# Designing a helical minibinder against an UrcA family protein

The target is an UrcA family protein from an Alphaproteobacteria bacterium.

Target sequence: MSRQLTLQATLILFLSAGPSAACDPEEMINELRAQCRDAITSAVTLIEPLKPALAAPDRNTVESKIKEATELCNSDKYSDGYTVTAKLARFIGHLEARSGIAPQL

Starting design, a 71-residue minibinder: SPARAIEDALGLSSPDAMRVLQFIAFLYQRKHGRPSPNFDEANLRELEAFFKEVLRERGRPELMREVLAAV

The predicted pose of the binder on its target:
Amino acid sequence: MSRQLTLQATLILFLSAGPSAACDPEEMINELRAQCRDAITSAVTLIEPLKPALAAPDRNTVESKIKEATELCNSDKYSDGYTVTAKLARFIGHLEARSGIAPQL
Amino acid sequence: SPARAIEDALGLSSPDAMRVLQFIAFLYQRKHGRPSPNFDEANLRELEAFFKEVLRERGRPELMREVLAAV
């Protein structure tokens, strides 16, 4: 009940602000693109301490996923690019565990 | 931020909320004659279908009409 009232109220208020306020569609797209690209930057930061010791298959996987996510973020596939990057971060977590390197927080 | 507001209001993961925000942005662009270089009607239809399913899962399929009218 109250969640549905909150959902309706949030959607109506958000949409009623119009393009010249907090809901400018160009600013929404810029935020989406930035969110997508910032995820990639974070993943690159996480992999840097591991890179010198990565076996070739793991290095190839990481490089391939960074390239894939970058292409998605540079197009209209922001959610997909973010998702590829989140999966990459999980893979990096497995690599950290195997190497004994403490996660960066 | 608009993506975080959508996350909280709809109980969505970050990528799902990003998809909803993109639908709203594209819908505004089409209805107000300001299509971006990345605008694509096929993508808009996919984003619309996604948002319809989000609303249906929450028992509020009727809100799609209100969203379309508010834009």

Every structure and every outcome below was computed from predicted models; nothing here was measured in a lab.

## The first helix and the third

The starting design served as the first baseline. The first swap was A3R, near the start of the binder's helix 1, replacing a tiny side chain with a long, positively charged one. It underperformed the baseline in silico. A3 had made only slight contact with the target's E31 and Q35, while R3 formed hydrogen bonds to the target's Q35 and Y82. Yet the binder's S1 lost its hydrogen bond to E31, and M18 and Q22 each lost a packing contact. Perhaps the bulkier side chain disturbed its neighbours more than its new bonds repaid. The baseline stayed as it was.

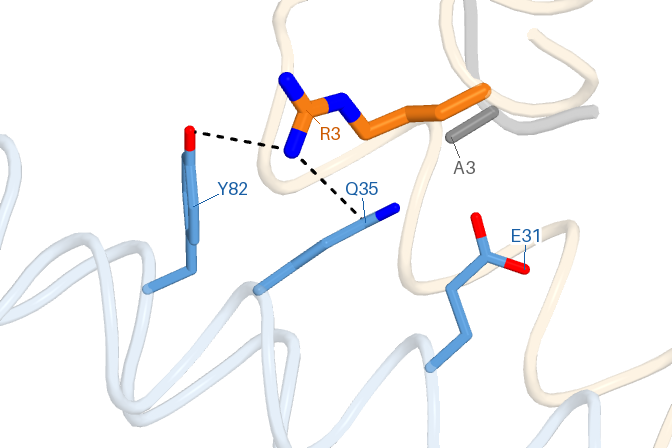
Close-up of A3R with the target's E31, Q35 and Y82; the old side chain is gray, the new one orange and the target's residues blue. Throughout, dashed lines are the polar contacts of just the one model drawn; the text follows the consensus of the predictions, so the two can differ.

The next design carried L47R, in helix 3, a greasy residue exchanged for a charged one. The swap was strongly disfavored by the calculation, and the baseline was kept. L47 had no lasting contact with the target, and the model of the variant was too uncertain to read contacts from, so the interface does not explain the drop. A possible reason is that L47 supports the binder's own fold, where a charge would be unwelcome.

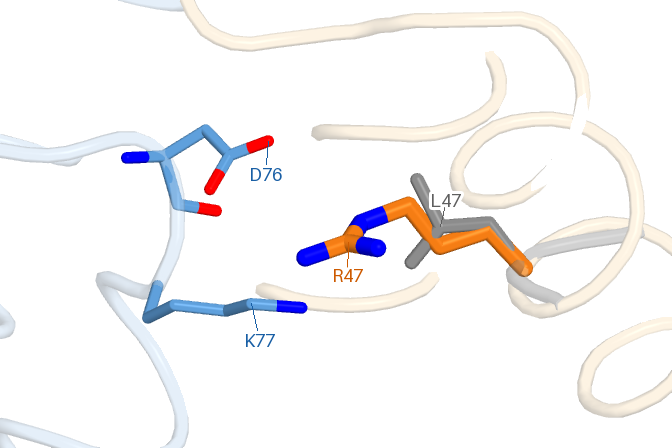
Close-up of L47R, laid onto the earlier design's pose, with the target's D76 and K77.

## Along the second helix

M18 sits in helix 2, and M18L exchanged it for another nonpolar residue, similar in size but differently shaped. The variant was predicted to destabilize the complex severely, so the baseline did not change. M18 had packed against five target residues: L32, Q35, Y78, S79 and Y82. With L18, the prediction no longer settled on a trustworthy arrangement. Methionine's longer, more flexible chain may suit this mixed surface better than leucine's branched one.

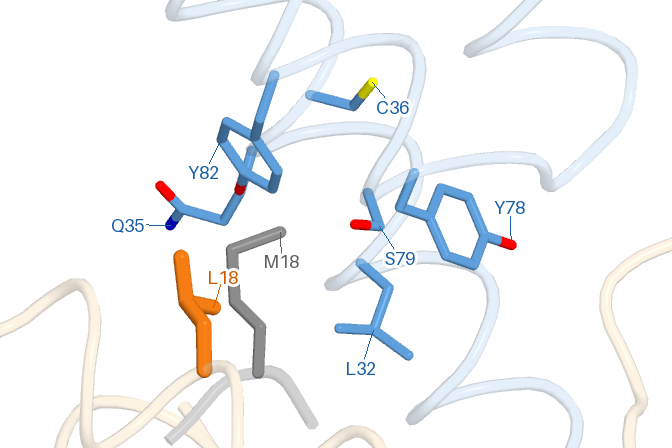
Close-up of M18L with the target's L32, Q35, C36, Y78, S79 and Y82.

H32R came next, at the far end of the same helix, replacing histidine with a longer side chain that is reliably positive. This design outperformed the baseline in silico and became the new baseline. H32 had made no steady contact with the target; R32 packed against the target's P25. Elsewhere, S14 gained a hydrogen bond to Y82 and the backbone of A3 gained one to E31, while a few other contacts disappeared. The acidic D24 lies nearby, so a positive charge may be welcome here.

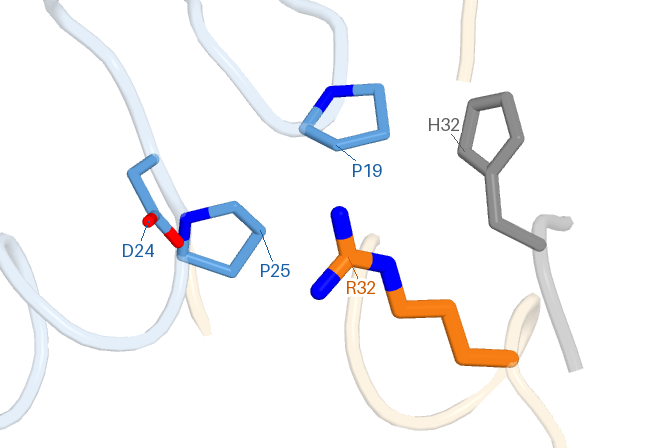
Close-up of H32R with the target's P19, D24 and P25.

Working from the R32 baseline, Q22S shortened a polar side chain in the middle of helix 2. The modelled interaction became much weaker, and the swap was dropped. Q22 had packed on the target's L32, Y78 and S79, with hydrogen bonds to the backbone of D76, Y78 and S79 and another to S79 itself. S22 kept only faint contact with L32 and Y78. Serine is also polar, so the likely problem is its shorter reach.

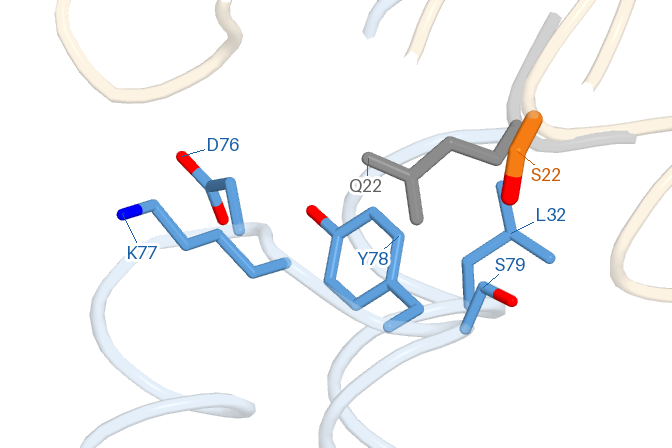
Close-up of Q22S with the target's L32, D76, K77, Y78 and S79.

Position 18 was then given a different side chain, M18R, long like methionine but charged. It too fell far below the baseline, which remained in place. In the current baseline, M18 packed on the target's L32, Q35, S79 and Y82; R18 kept only L32. Hydrogen bonds to E31 from S1 and from the backbone of A3 were also lost, even though R32 gained a salt bridge with D24. Length alone apparently does not suffice here, and a charge seems a poor match for a surface that includes L32.

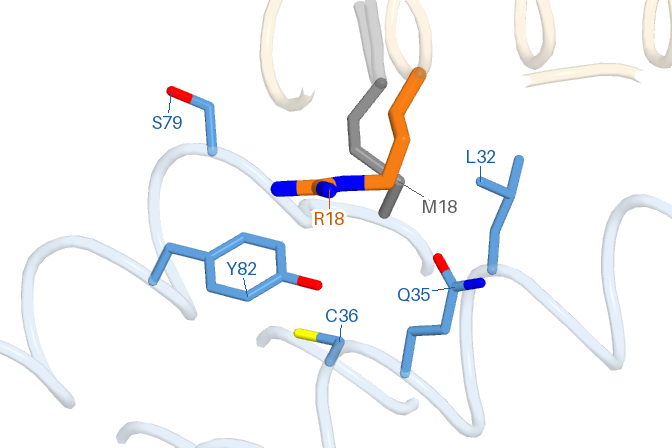
Close-up of M18R with the target's L32, Q35, C36, S79 and Y82.

R32M kept a fairly long chain at position 32 but removed its charge. The calculation disfavored it by a wide margin, and R32 was retained. The packing on the target's P25 vanished, with no steady contact in its place. Nearby, A25 lost its packing on M28 and F26 lost its packing on I29. This is consistent with the positive charge mattering near D24, though the contacts do not prove it.

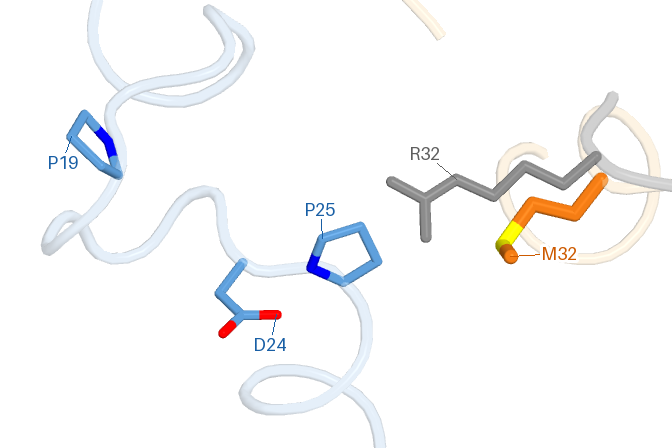
Close-up of R32M with the target's P19, D24 and P25.

## The start of helix 2 and the back of helix 3

S14I, at the beginning of helix 2, turned a small polar residue into a larger, greasy one. The model rated it about level with the baseline, which was left unchanged. S14 had both packed on the target's Y82 and hydrogen-bonded to it; I14 kept the packing but could not make the bond. Extra nonpolar surface against an aromatic ring may have offset that loss, while contacts gained and lost elsewhere were mixed.

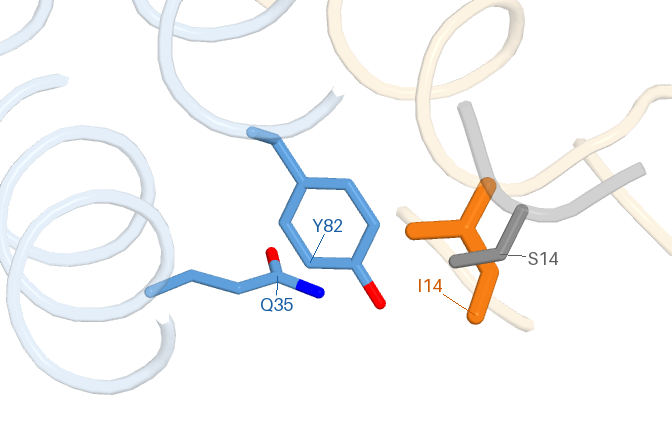
Close-up of S14I with the target's Q35 and Y82.

F51L, in helix 3, replaced an aromatic ring with a smaller nonpolar side chain. The complex was predicted to be much less stable, and F51 stayed. Its direct contact with the target was only a light touch on L11, which L51 lost, so that alone hardly accounts for the size of the fall. Hydrogen bonds from S14, Q22 and the backbone of A3 also disappeared. The bulky ring may help to shape the binder itself.

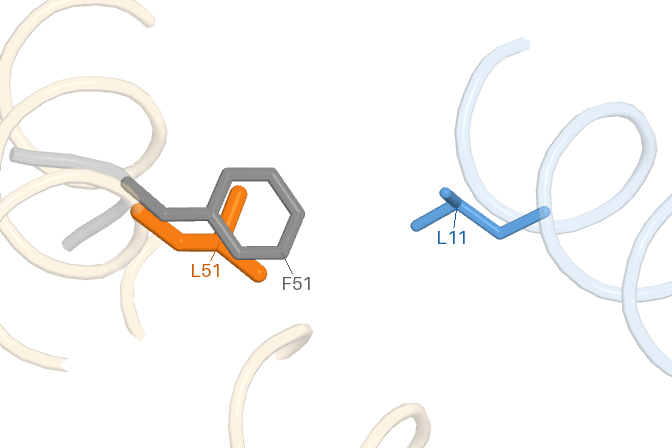
Close-up of F51L with the target's L11.

## From the N-terminal end to the loop after helix 2

P2Y placed a large aromatic residue with a hydroxyl group at the start of helix 1. It was predicted to stabilize the complex relative to the baseline, and was carried forward. P2 had packed on the target's F14, M28 and E31. Y2 kept those contacts and added C23 and E27, along with hydrogen bonds to E27 and to the backbone of A22 and D24; its own backbone bonded to E31. A side chain that is both aromatic and polar suits this mixed patch.

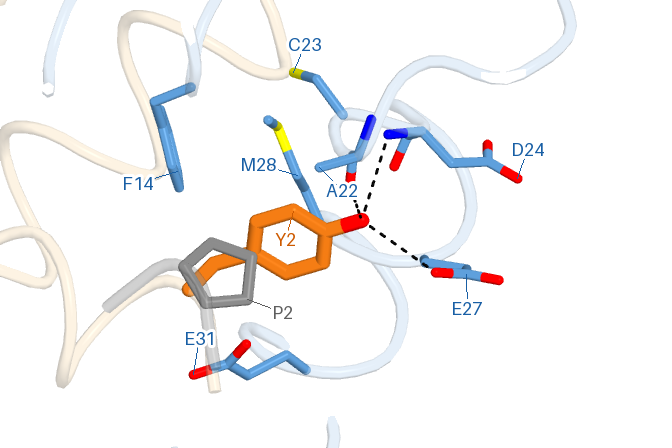
Close-up of P2Y with the target's F14, A22, C23, D24, E27, M28 and E31.

With Y2 and R32 now both in the baseline, R19Q removed a positive charge from helix 2. The result was a large predicted loss, and the baseline held. R19 had formed a salt bridge with the target's D80 and packed on S79. Q19 lost the salt bridge and merely grazed S79. Glutamine is polar but uncharged, so it cannot replace that attraction to an acidic residue.

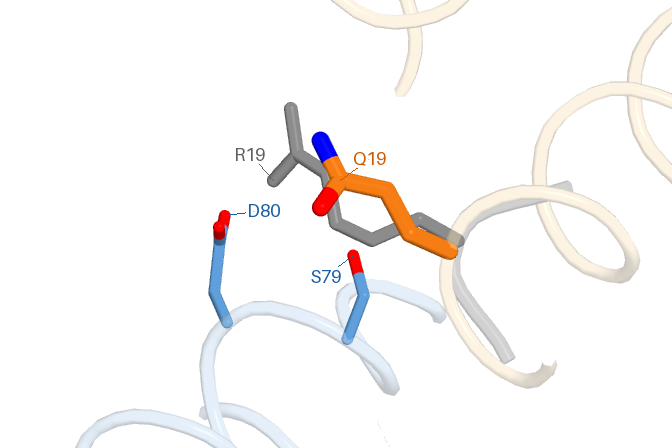
Close-up of R19Q with the target's S79 and D80.

N38V changed a polar residue in the loop after helix 2 to a nonpolar one. It scored below the baseline in the model and was not adopted. N38 had packed on the target's S75 and D76, whereas V38 touched only D76. F26 also lost its packing on D76 and Y78. A greasy side chain is probably a weaker partner for this polar edge.

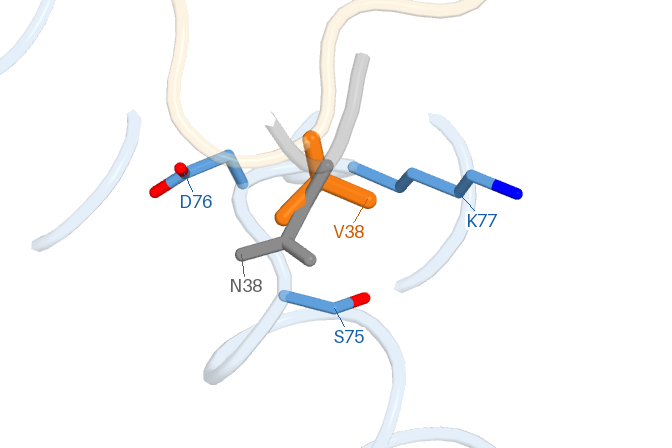
Close-up of N38V with the target's S75, D76 and K77.

Y2S returned to the start of helix 1, putting a very small polar residue where the tyrosine stood. The modelled interaction weakened greatly, and Y2 was kept. S2 packed only on F14, losing the other packing contacts and all of the hydrogen bonds Y2 had made. Serine retains a hydroxyl group but lacks the ring and the reach, which probably explains much of the difference.

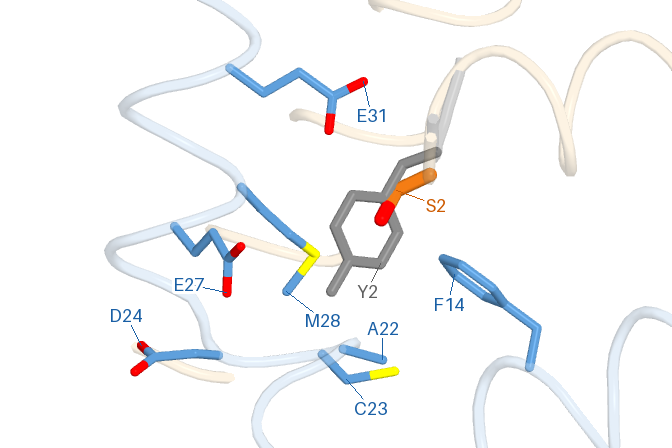
Close-up of Y2S with the target's F14, A22, C23, D24, E27, M28 and E31.

## The second helix again, and the fourth

A25L enlarged a small nonpolar residue in helix 2. The calculation ranked it below the baseline, so A25 remained. This happened although L25 packed on four target residues, P25, M28, I29 and L32, where A25 had packed on M28 alone. Meanwhile Q22 lost its packing on L32 and Y78 and its hydrogen bond to S79. The added bulk may have crowded out better contacts nearby.

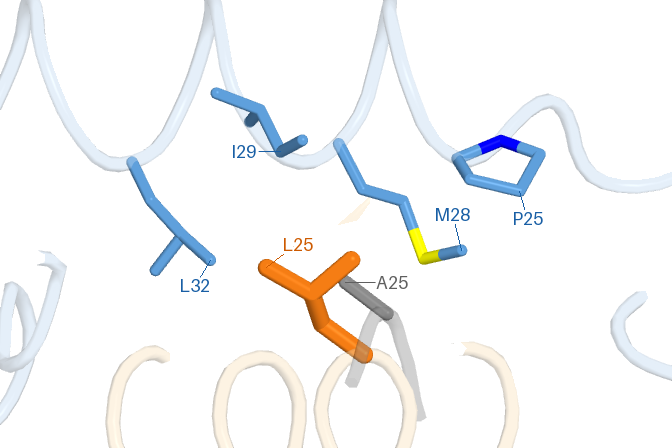
Close-up of A25L with the target's P25, M28, I29 and L32.

R32W tried a large aromatic ring at position 32. It was predicted to destabilize the complex strongly, and the arginine stayed. W32 moved its packing from the target's P25 to G18 and P19, while S14 and Q22 lost hydrogen bonds. Size and surface evidently did not make up for the missing positive charge, if charge is indeed what matters here.

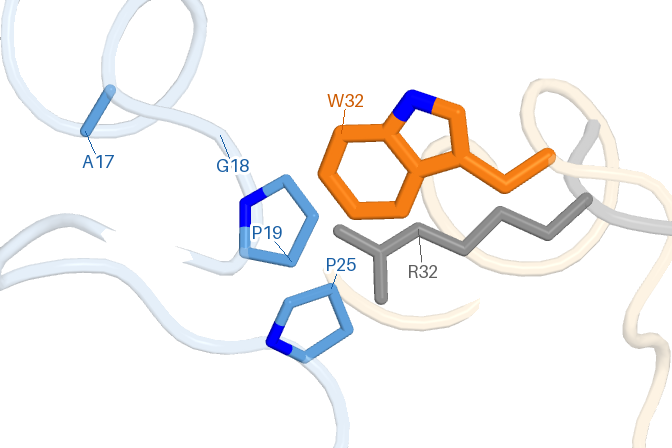
Close-up of R32W with the target's A17, G18, P19 and P25.

E66V, in helix 4, replaced an acidic residue with a nonpolar one. The model saw no real difference, and the baseline was not changed. E66 had made a hydrogen bond to the target's Q8; V66 packed on I12 instead. One polar contact seems to have been traded for a nonpolar one of similar worth.

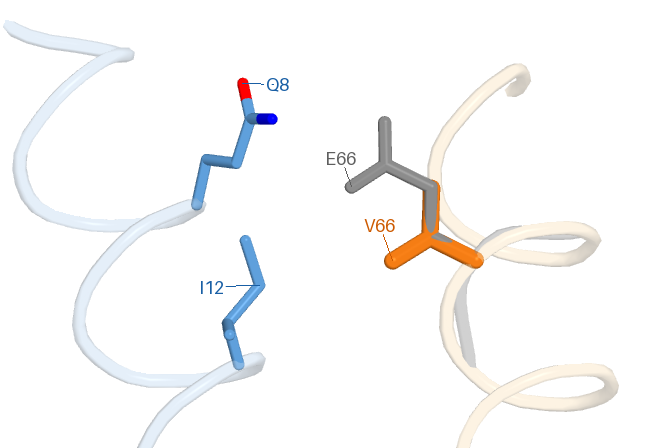
Close-up of E66V with the target's Q8 and I12.

P15S, near the start of helix 2, exchanged a rigid residue for a small polar one. It came out roughly even with the baseline, which again stood. Both P15 and S15 packed on the target's Y82, and that shared contact fits the flat result.

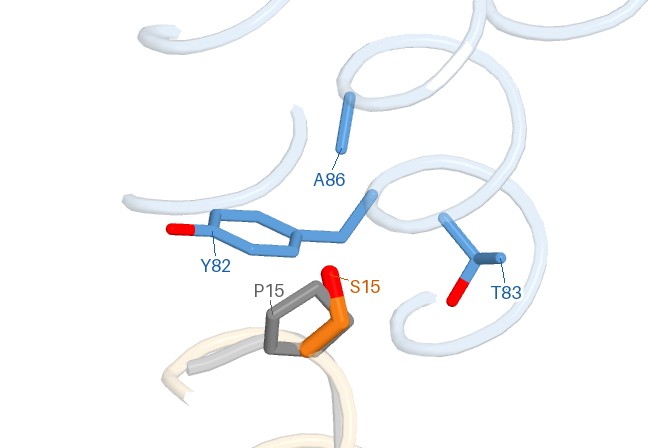
Close-up of P15S with the target's Y82, T83 and A86.

## What this target wants from a binder

The overall best design is the baseline carrying P2Y/H32R, predicted to bind far better than the starting design: SYARAIEDALGLSSPDAMRVLQFIAFLYQRKRGRPSPNFDEANLRELEAFFKEVLRERGRPELMREVLAAV

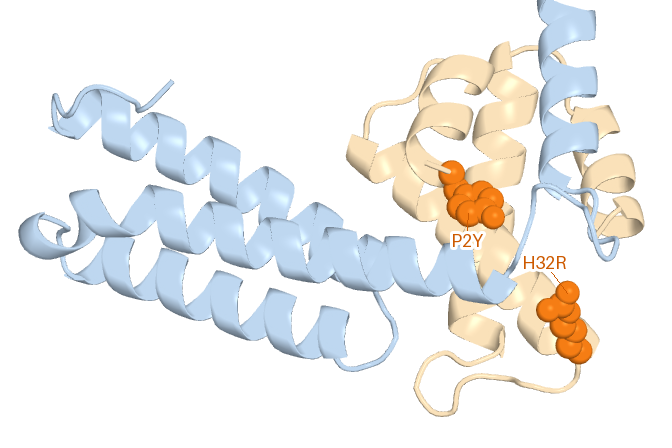
The whole final complex, with the target pale blue, the binder pale orange and the side chains that differ from the start shown as orange spheres.

The predictions favor a binder whose helix 2 carries much of the interface. At position 18 they favor methionine, long and uncharged, over both leucine and arginine. At 22 they favor glutamine, which can reach the target's D76, Y78 and S79, over short serine. At 19 they favor arginine, paired with the acidic D80. At 32 arginine outperformed histidine, methionine and tryptophan; its charge is a plausible reason, not a proven one.

At position 2, tyrosine is favored over proline and serine, since it combines an aromatic ring with hydrogen bonding. In the loop, asparagine at 38 is favored over valine beside S75 and D76.

Small residues are favored at 3 and 25, where bulkier ones added contacts of their own but coincided with losses nearby. Positions 14, 15 and 66 look tolerant of the swaps tried. L47 and F51 are best left alone, although their target contacts do not explain why. Above all, the predictions advise against judging a swap by its own new contacts: what its neighbours lose can matter as much.